Researcher: The target is alpha-amylase from Mycobacterium tuberculosis: MQPFITRLNIIRRLHPAFQQLRTIHFHHVDNDALLAYSKFDPATGDCVLVVVTLNAFGPEEATLWLDMAALGMEDYDRFWVRDEITGEEYQWGQANYIRIDPARAVAHIINMPAVPYESRNTLLRRR

The starting nanobody, numbered sequentially, is: QVQLVESGGGLVQAGDSLRLACAASGITGIIYLVGWFRQAPGKEREYIARITYSGRSIYYADSVKGRYTISRDNAKNTAYLQMNSLKPEDTANYYCAATELLITDDEVRRSLYWGQGTQVTVSS

In silico complex, binder last:
């Protein structure tokens, strides 16, 4: 638990979105033992997606369905992401396999592509 | 602060049924996920079942699948474990655990709580 908390604090220092965004945007996950939400910093374009397990006892898996418009993307876009907790990289799109094993990590923090200023303004206006 | 109290344990014969309850109090958020564990003397704790708030996502360990049913009553903040066709091997101290979820504008906060356990003894 303590190494995970220390890593989270380091990640929070590197990602202004955790410090400045007041709005959390939830994305659909087809297993409700998992939650997925994004945080967006309109000043920097920084965007992170957090996948957390609500089950501390065993692995959970699901398909994560991103709200692509909320991320400033088209439904057909593909992009590379890196999990800041595990260091693993994936090519993601609208529908993505996710798995969390609490024996390894209780959350994944996904470094998303930066959201362009025009897309950031579209997100703010559409709210 | 959330407190979890298990009840419904006891001494039964092989083949009998028991219903355990896990009642939560002191809640400020939502009791989102409830799980059941058991621990027999001299053995490692075994994760046996869990249910989410909606009741749609349920897990059972292979050792109890088909014999145990987890359910919950969200109005009472209580989860249940119906245990049927009990075997002497099911003898253990049974614990519930729960995740309390709080969502604010800026964070999703999770807190984990454990009950103290209720003993189930299954005789031949």
């Amino acid at each position: 638990m303590q190494p995970f908390i220390t890593r989270l604090n380091i990640i929070r220092r590197l990602h202004p979105a955790f410090q400045q965004l007041r709005t959390i945007h939830f994305h659909h996950v087809d297993n409700d033992a998992l939650l997925a939400y994004s945080k967006f910093d309109p000043a920097t374009g920084d965007c992170v997606l957090v996948v957390v397990t609500l089950n501390a006892f065993g692995p959970e898996e699901a398909t994560l369905w991103l709200d692509m418009a909320a991320l400033g993307m088209e439904d057909y876009d593909r992009f590379w992401v890196r999990d800041e907790i595990t260091g693993e990289e994936y090519q993601w799109g609208q529908a993505n396999y996710i798995r969390i094993d609490p024996a390894r990590a209780v959350a994944h923090i996904i470094n998303m592509p930066a959201v362009p200023y025009e897309s950031r303004n579209t997100l703010l206006r559409r709210r | 602060q959330v407190q979890l109290v298990e009840s419904g344990g006891g001494l039964v014969q092989a083949g009998d049924s028991l219903r355990l309850a896990c009642a939560a109090s002191g809640i400020t958020g939502i009791i989102y996920l409830v799980g059941w564990f058991r621990q027999a003397p001299g053995k490692e704790r075994e994760y046996i079942a869990r249910i989410t708030y909606s009741g749609r996502s349920i897990y059972y360990a292979d050792s109890v699948k088909g014999r145990y049913t987890i359910s919950r009553d969200n109005a009472k903040n209580t989860a249940y474990l119906q245990m049927n066709s009990l075997k002497p091997e099911d003898t253990a101290n049974y614990y519930c655990a729960a995740t309390e979820l709080l969502i604010t504008d800026d964070e999703v906060r999770r807190s984990l709580y454990w009950g103290q356990g209720t003993q189930v003894t299954v005789s031949s």

Modeller: All structures and effects on binding here are a model's predictions, plausible guesses rather than measurements.

Researcher: What does the binder's p.Gly35Val/p.Thr104Lys, in CDR1 and CDR3, do?

Modeller: The prediction is essentially unchanged, so the parent sequence stays. Val35 rests against target Phe57, which glycine only grazed, while Lys104 finds no lasting partner. Losses elsewhere, including binder Leu33's contact with that same ring, may cancel the gain.

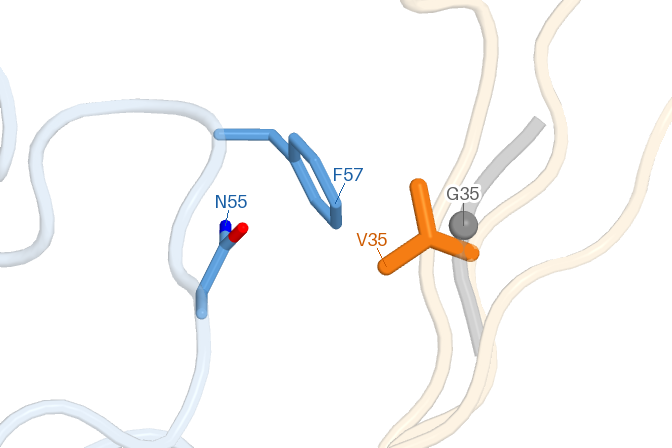
Binder p.Gly35Val beside target Asn55 and Phe57, with the old side chain gray, the new one orange and target residues blue. The close-ups each come from a single predicted structure, whose polar contacts are dashed; the discussion ignores those that don't recur across predictions.

Researcher: And p.Leu33Asn/p.Asp105Asn, in the same loops?

Modeller: It is expected to reduce affinity, and no reliable pose emerges. Leu33 lay against target Leu54, Asn55 and Phe57, whereas Asp105 was peripheral. Polar asparagine probably suits that largely greasy patch poorly.

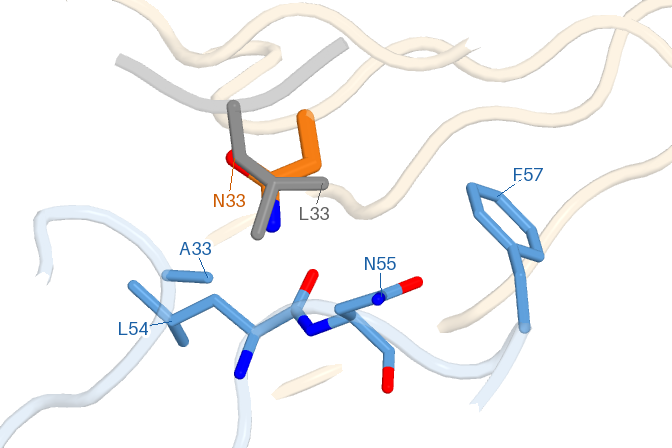
Binder p.Leu33Asn near target Ala33, Leu54, Asn55 and Phe57.

Researcher: What about p.Leu33Ala with p.Thr52Arg in CDR2?

Modeller: This candidate comes out behind in the prediction, with its placement uncertain. Alanine removes most of leucine's packing surface. Arginine may be too long where Thr52 nestled against target Asp32 and Ala33, hydrogen bonding to the aspartate.

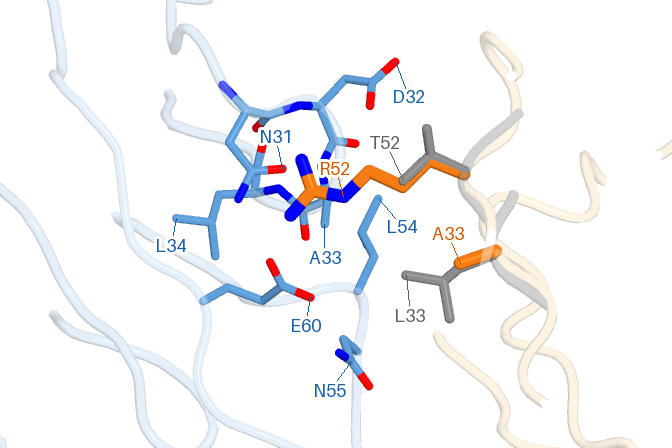
Binder p.Leu33Ala/p.Thr52Arg near target Asp32, Ala33 and Leu54.

Researcher: Suppose both substitutions fall in CDR2, as p.Arg50Leu/p.Thr52Asn?

Modeller: The predicted effect is negative. Arg50 formed a salt bridge with target Glu60, which leucine cannot make, and asparagine reshapes the side chain beside target Asp32. Without a dependable pose, either could be responsible.

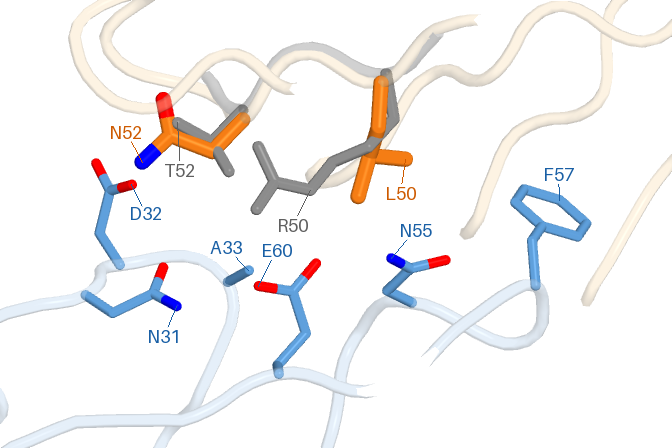
Binder p.Arg50Leu/p.Thr52Asn near target Asp32, Ala33 and Glu60.

Researcher: How does p.Val108Trp/p.Arg110Ser, in CDR3, fare?

Modeller: It is predicted to strengthen binding and becomes the parent sequence. Val108 touched target Tyr37; in a shifted pose, Trp108 covers target Val52 and Leu54. Arg110 had occupied that surface and bonded to the target backbone, contacts serine gives up. The broad indole plausibly takes over the hydrophobic packing, although neither substitution is tested alone.

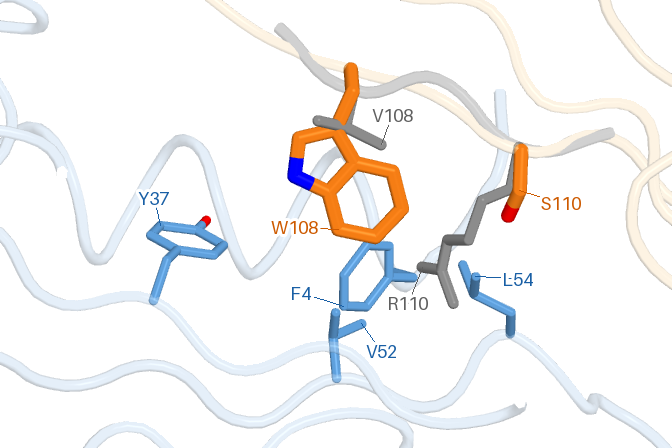
Binder p.Val108Trp/p.Arg110Ser near target Tyr37, Val52 and Leu54.

Researcher: What happens with p.Thr52Val/p.Asp106Leu, in CDR2 and CDR3?

Modeller: The pair is computed to be unfavorable, and its docking is unresolved. Valine keeps threonine's shape but lacks the hydroxyl for bonding to target Asp32. Asp106 had no consistent partner, so the contacts cannot show whether leucine there matters.

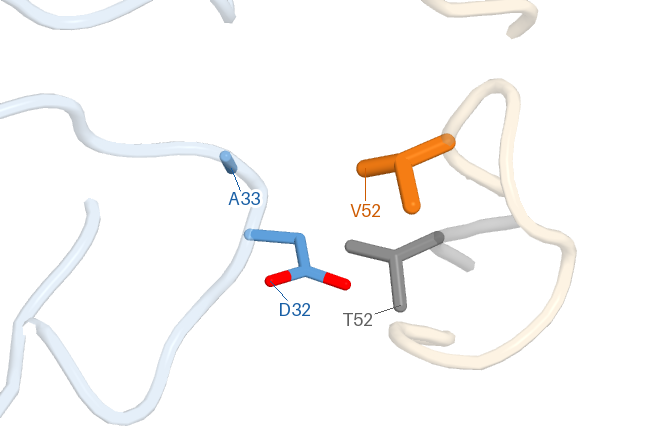
Binder p.Thr52Val beside target Asp32 and Ala33.

Researcher: And p.Arg50Ile with p.Leu101Glu in CDR3?

Modeller: That falls far behind in the prediction, leaving no trustworthy pose. Isoleucine cannot pair with target Glu60, and glutamate puts a charge where Leu101 brushed the nonpolar target Leu54. Both could be costly.

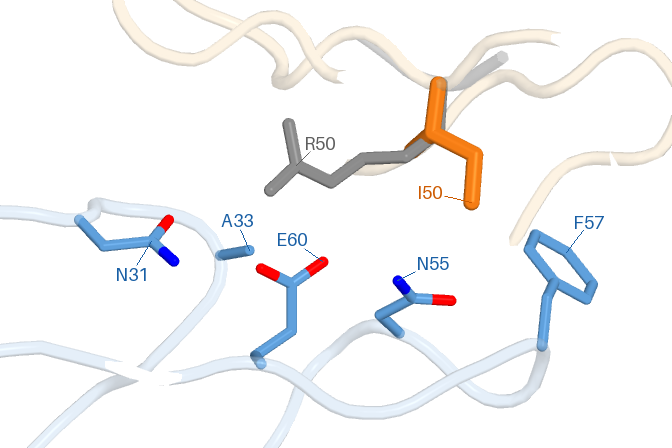
Binder p.Arg50Ile near target Asn55, Phe57 and Glu60.

Researcher: What of p.Gly35Lys/p.Trp108Tyr?

Modeller: Binding is predicted to weaken greatly, and the model cannot settle on a complex. Lysine may crowd target Phe57 with a long, charged chain where glycine had none. Tyrosine offers less hydrophobic surface than tryptophan for target Val52 and Leu54.

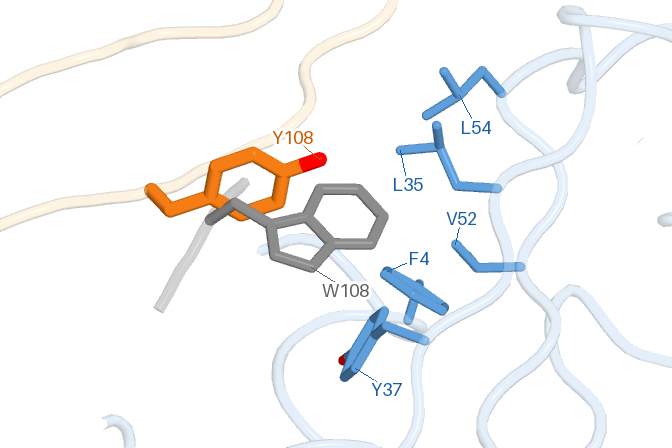
Binder p.Trp108Tyr near target Tyr37, Val52 and Leu54.

Researcher: How about p.Tyr32Arg in CDR1 with p.Ser110Lys?

Modeller: This is expected to enhance affinity greatly, and it becomes the parent sequence. The pose shifts. Arg32 keeps tyrosine's contact with target Leu54 and its hydrogen bond to the backbone of target Asp32, and now also lies against that acidic residue. Unlike serine, Lys110 reaches target Leu54 and bonds to target Thr53's backbone. Both offer a nonpolar stem with a hydrogen-bonding tip, which seems to suit this surface.

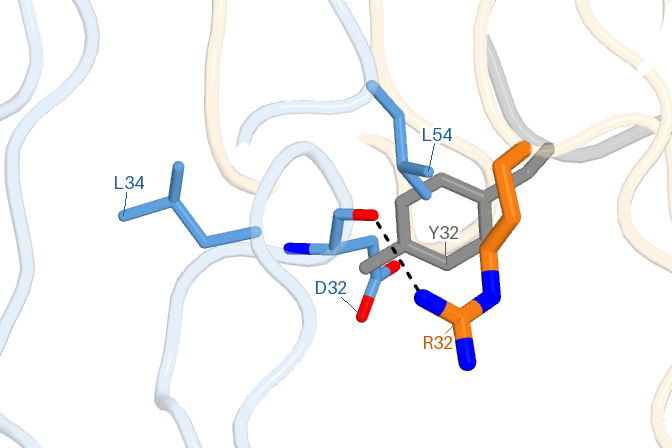
Binder p.Tyr32Arg near target Asp32, Leu34 and Leu54.

Researcher: What does p.Arg32Tyr/p.Asp105Ser give?

Modeller: A strongly negative predicted effect. The pose moves again, and tyrosine retains the backbone bond but loses the packing against target Asp32. Binder position 105 only skims the target either way, so losing arginine is the likelier cause, though unproven.

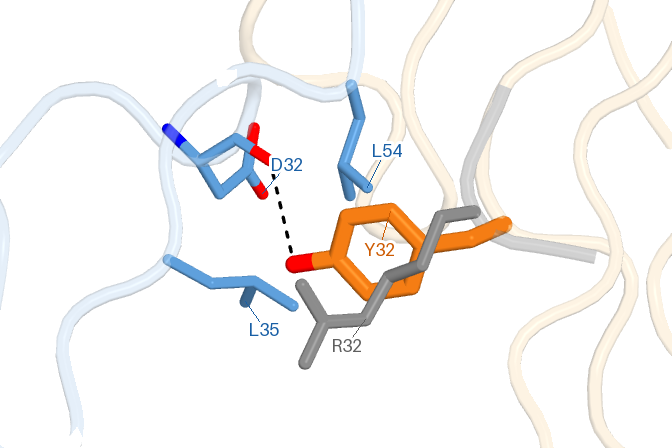
Binder p.Arg32Tyr near target Asp32, Leu35 and Leu54.

Researcher: And p.Leu33Ile/p.Leu101Met?

Modeller: It is computed to be highly unfavorable. Ile33 keeps target Ala33 and Leu54 but loses target Asn55, while Met101 keeps target Leu35 but loses target Leu54. Leucine's shape may matter, yet hydrogen bonds appear elsewhere, and the contacts hardly explain so large a drop.

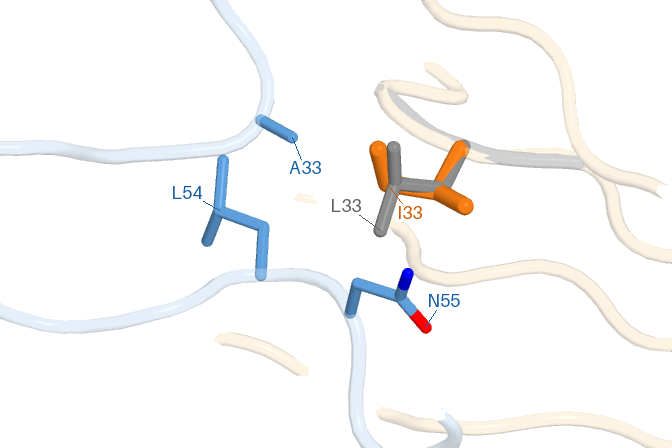
Binder p.Leu33Ile near target Ala33, Leu54 and Asn55.

Researcher: What about p.Arg50Tyr/p.Tyr53Glu, in CDR2?

Modeller: The candidate comes out far behind in the prediction, without a credible pose. Tyrosine cannot replace the salt bridge to target Glu60. Glutamate brings negative charge where Tyr53 grazed target Asp32, possibly adding repulsion.

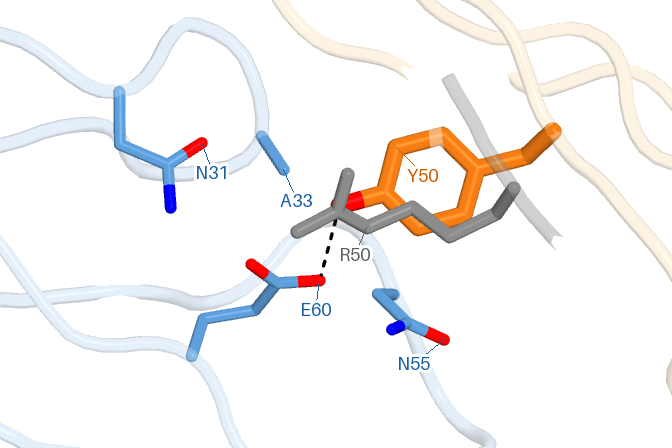
Binder p.Arg50Tyr near target Asn55 and Glu60.

Researcher: How does p.Arg50Lys/p.Thr52Val compare?

Modeller: The predicted effect is positive, making this the parent sequence. Lysine preserves the salt bridge to target Glu60, and valine fits against target Asp32 and Ala33 as threonine did. Binder Tyr53 gains contact with that aspartate, and binder Thr99 bonds to target Leu54's backbone. Thr52 had already lost its hydrogen bond in this pose, which may explain why valine is tolerated now despite featuring in an earlier setback.

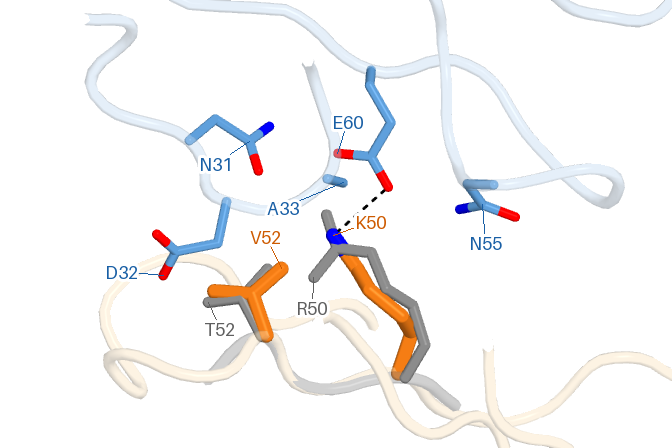
Binder p.Arg50Lys/p.Thr52Val near target Asp32, Ala33 and Glu60.

Researcher: And p.Ser54Asp in CDR2 with p.Trp108Pro?

Modeller: That is expected to reduce affinity sharply. Ser54 hydrogen bonded to target Asp32; aspartate loses those bonds and sets like charges together. Trp108 spanned target Phe26, Leu35, Tyr37 and Val52, but proline reaches only the aromatic residues. Both probably contribute.

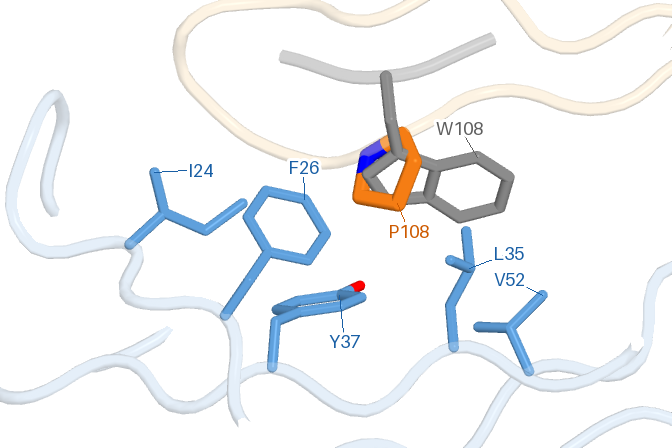
Binder p.Trp108Pro near target Phe26, Leu35, Tyr37 and Val52.

Researcher: What does p.Val52Lys/p.Tyr53Lys do?

Modeller: It is predicted to weaken binding severely, and no convincing complex forms. Both original residues rested on target Asp32, with valine also touching target Ala33. Lysines complement the acid's charge, but presumably cannot reproduce that close fit.

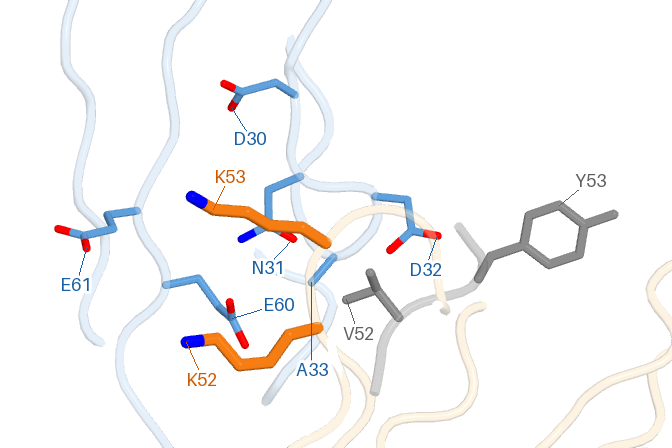
Binder p.Val52Lys/p.Tyr53Lys near target Asp32, Ala33 and Glu60.

Researcher: And p.Lys50Thr with p.Thr99Val in CDR3?

Modeller: The computed result is very unfavorable, with the pose in doubt. Threonine is too short and uncharged to bridge to target Glu60. Valine lacks the hydroxyl that Thr99 can offer target Leu54's backbone, so two polar anchors are probably lost.

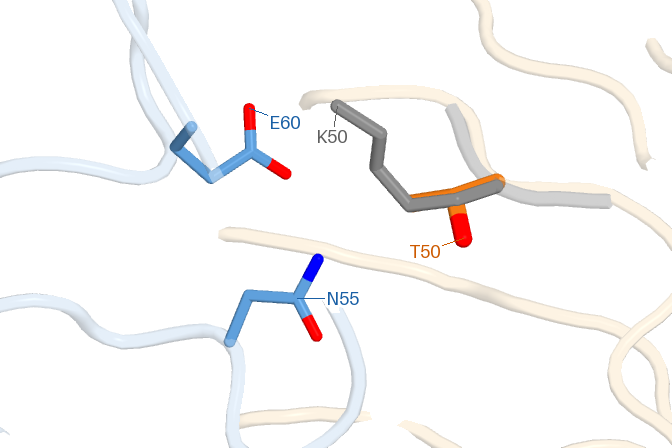
Binder p.Lys50Thr near target Asn55 and Glu60.

Researcher: What about p.Leu33Tyr/p.Asp106His?

Modeller: This lands far behind in the prediction and has no secure placement. Tyrosine may overfill leucine's space among target Ala33, Leu54 and Asn55. In this parent sequence, Asp106 touches target Leu21 and forms a salt bridge with target Arg127, which histidine cannot replace.

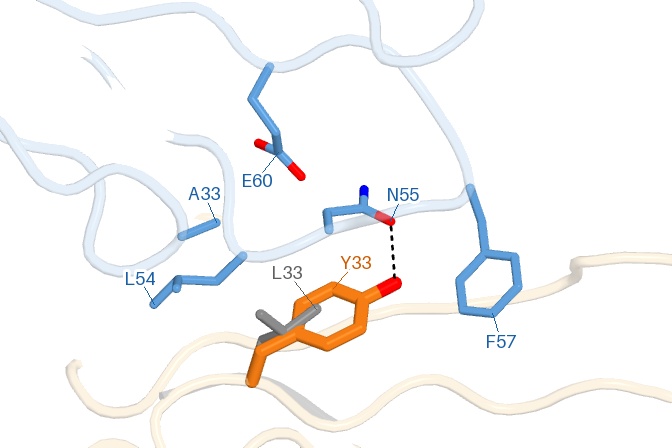
Binder p.Leu33Tyr near target Ala33, Leu54 and Asn55.

Researcher: Which design leads overall?

Modeller: The one carrying p.Tyr32Arg/p.Arg50Lys/p.Thr52Val/p.Val108Trp/p.Arg110Lys, which comes out far ahead of the start with a confidently predicted interface: QVQLVESGGGLVQAGDSLRLACAASGITGIIRLVGWFRQAPGKEREYIAKIVYSGRSIYYADSVKGRYTISRDNAKNTAYLQMNSLKPEDTANYYCAATELLITDDEWRKSLYWGQGTQVTVSS

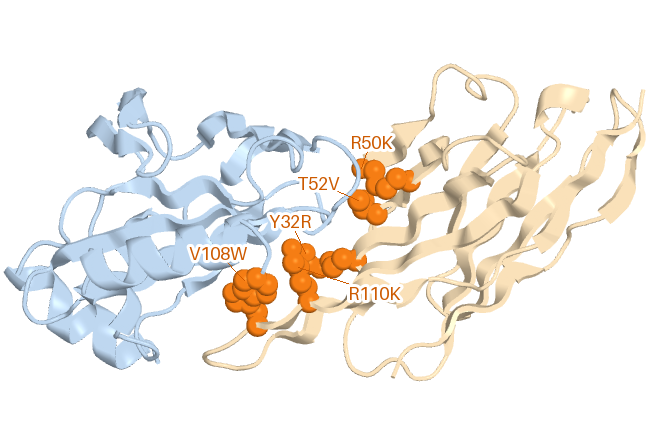
The final complex, with target pale blue, binder pale orange and side chains that differ from the start as orange spheres.

Researcher: What does this target want from a binder?

Modeller: The predictions favor hydrophobic coverage bordered by matched polar contacts, though paired substitutions leave individual contributions uncertain. Binder Trp108, Leu101 and Ile103 cover the patch around target Phe26, Leu35 and Tyr37. Binder Leu33, Arg32, Thr99 and Lys110 surround target Leu54, the last three also bonding to the target backbone. Binder Phe37, Tyr47, Leu112 and Trp114 enclose target Phe57.

Binder position 50 favors a positive charge for target Glu60, and binder Asp106 pairs with target Arg127. Beside target Asp32, the preference is for a compact residue at binder position 52, with Tyr53 for packing and Ser54 for hydrogen bonding. On the binder, the predictions argue against neutralizing position 50, replacing Leu33, shrinking Trp108, putting long side chains at 52, or adding acids at 53, 54 or 101.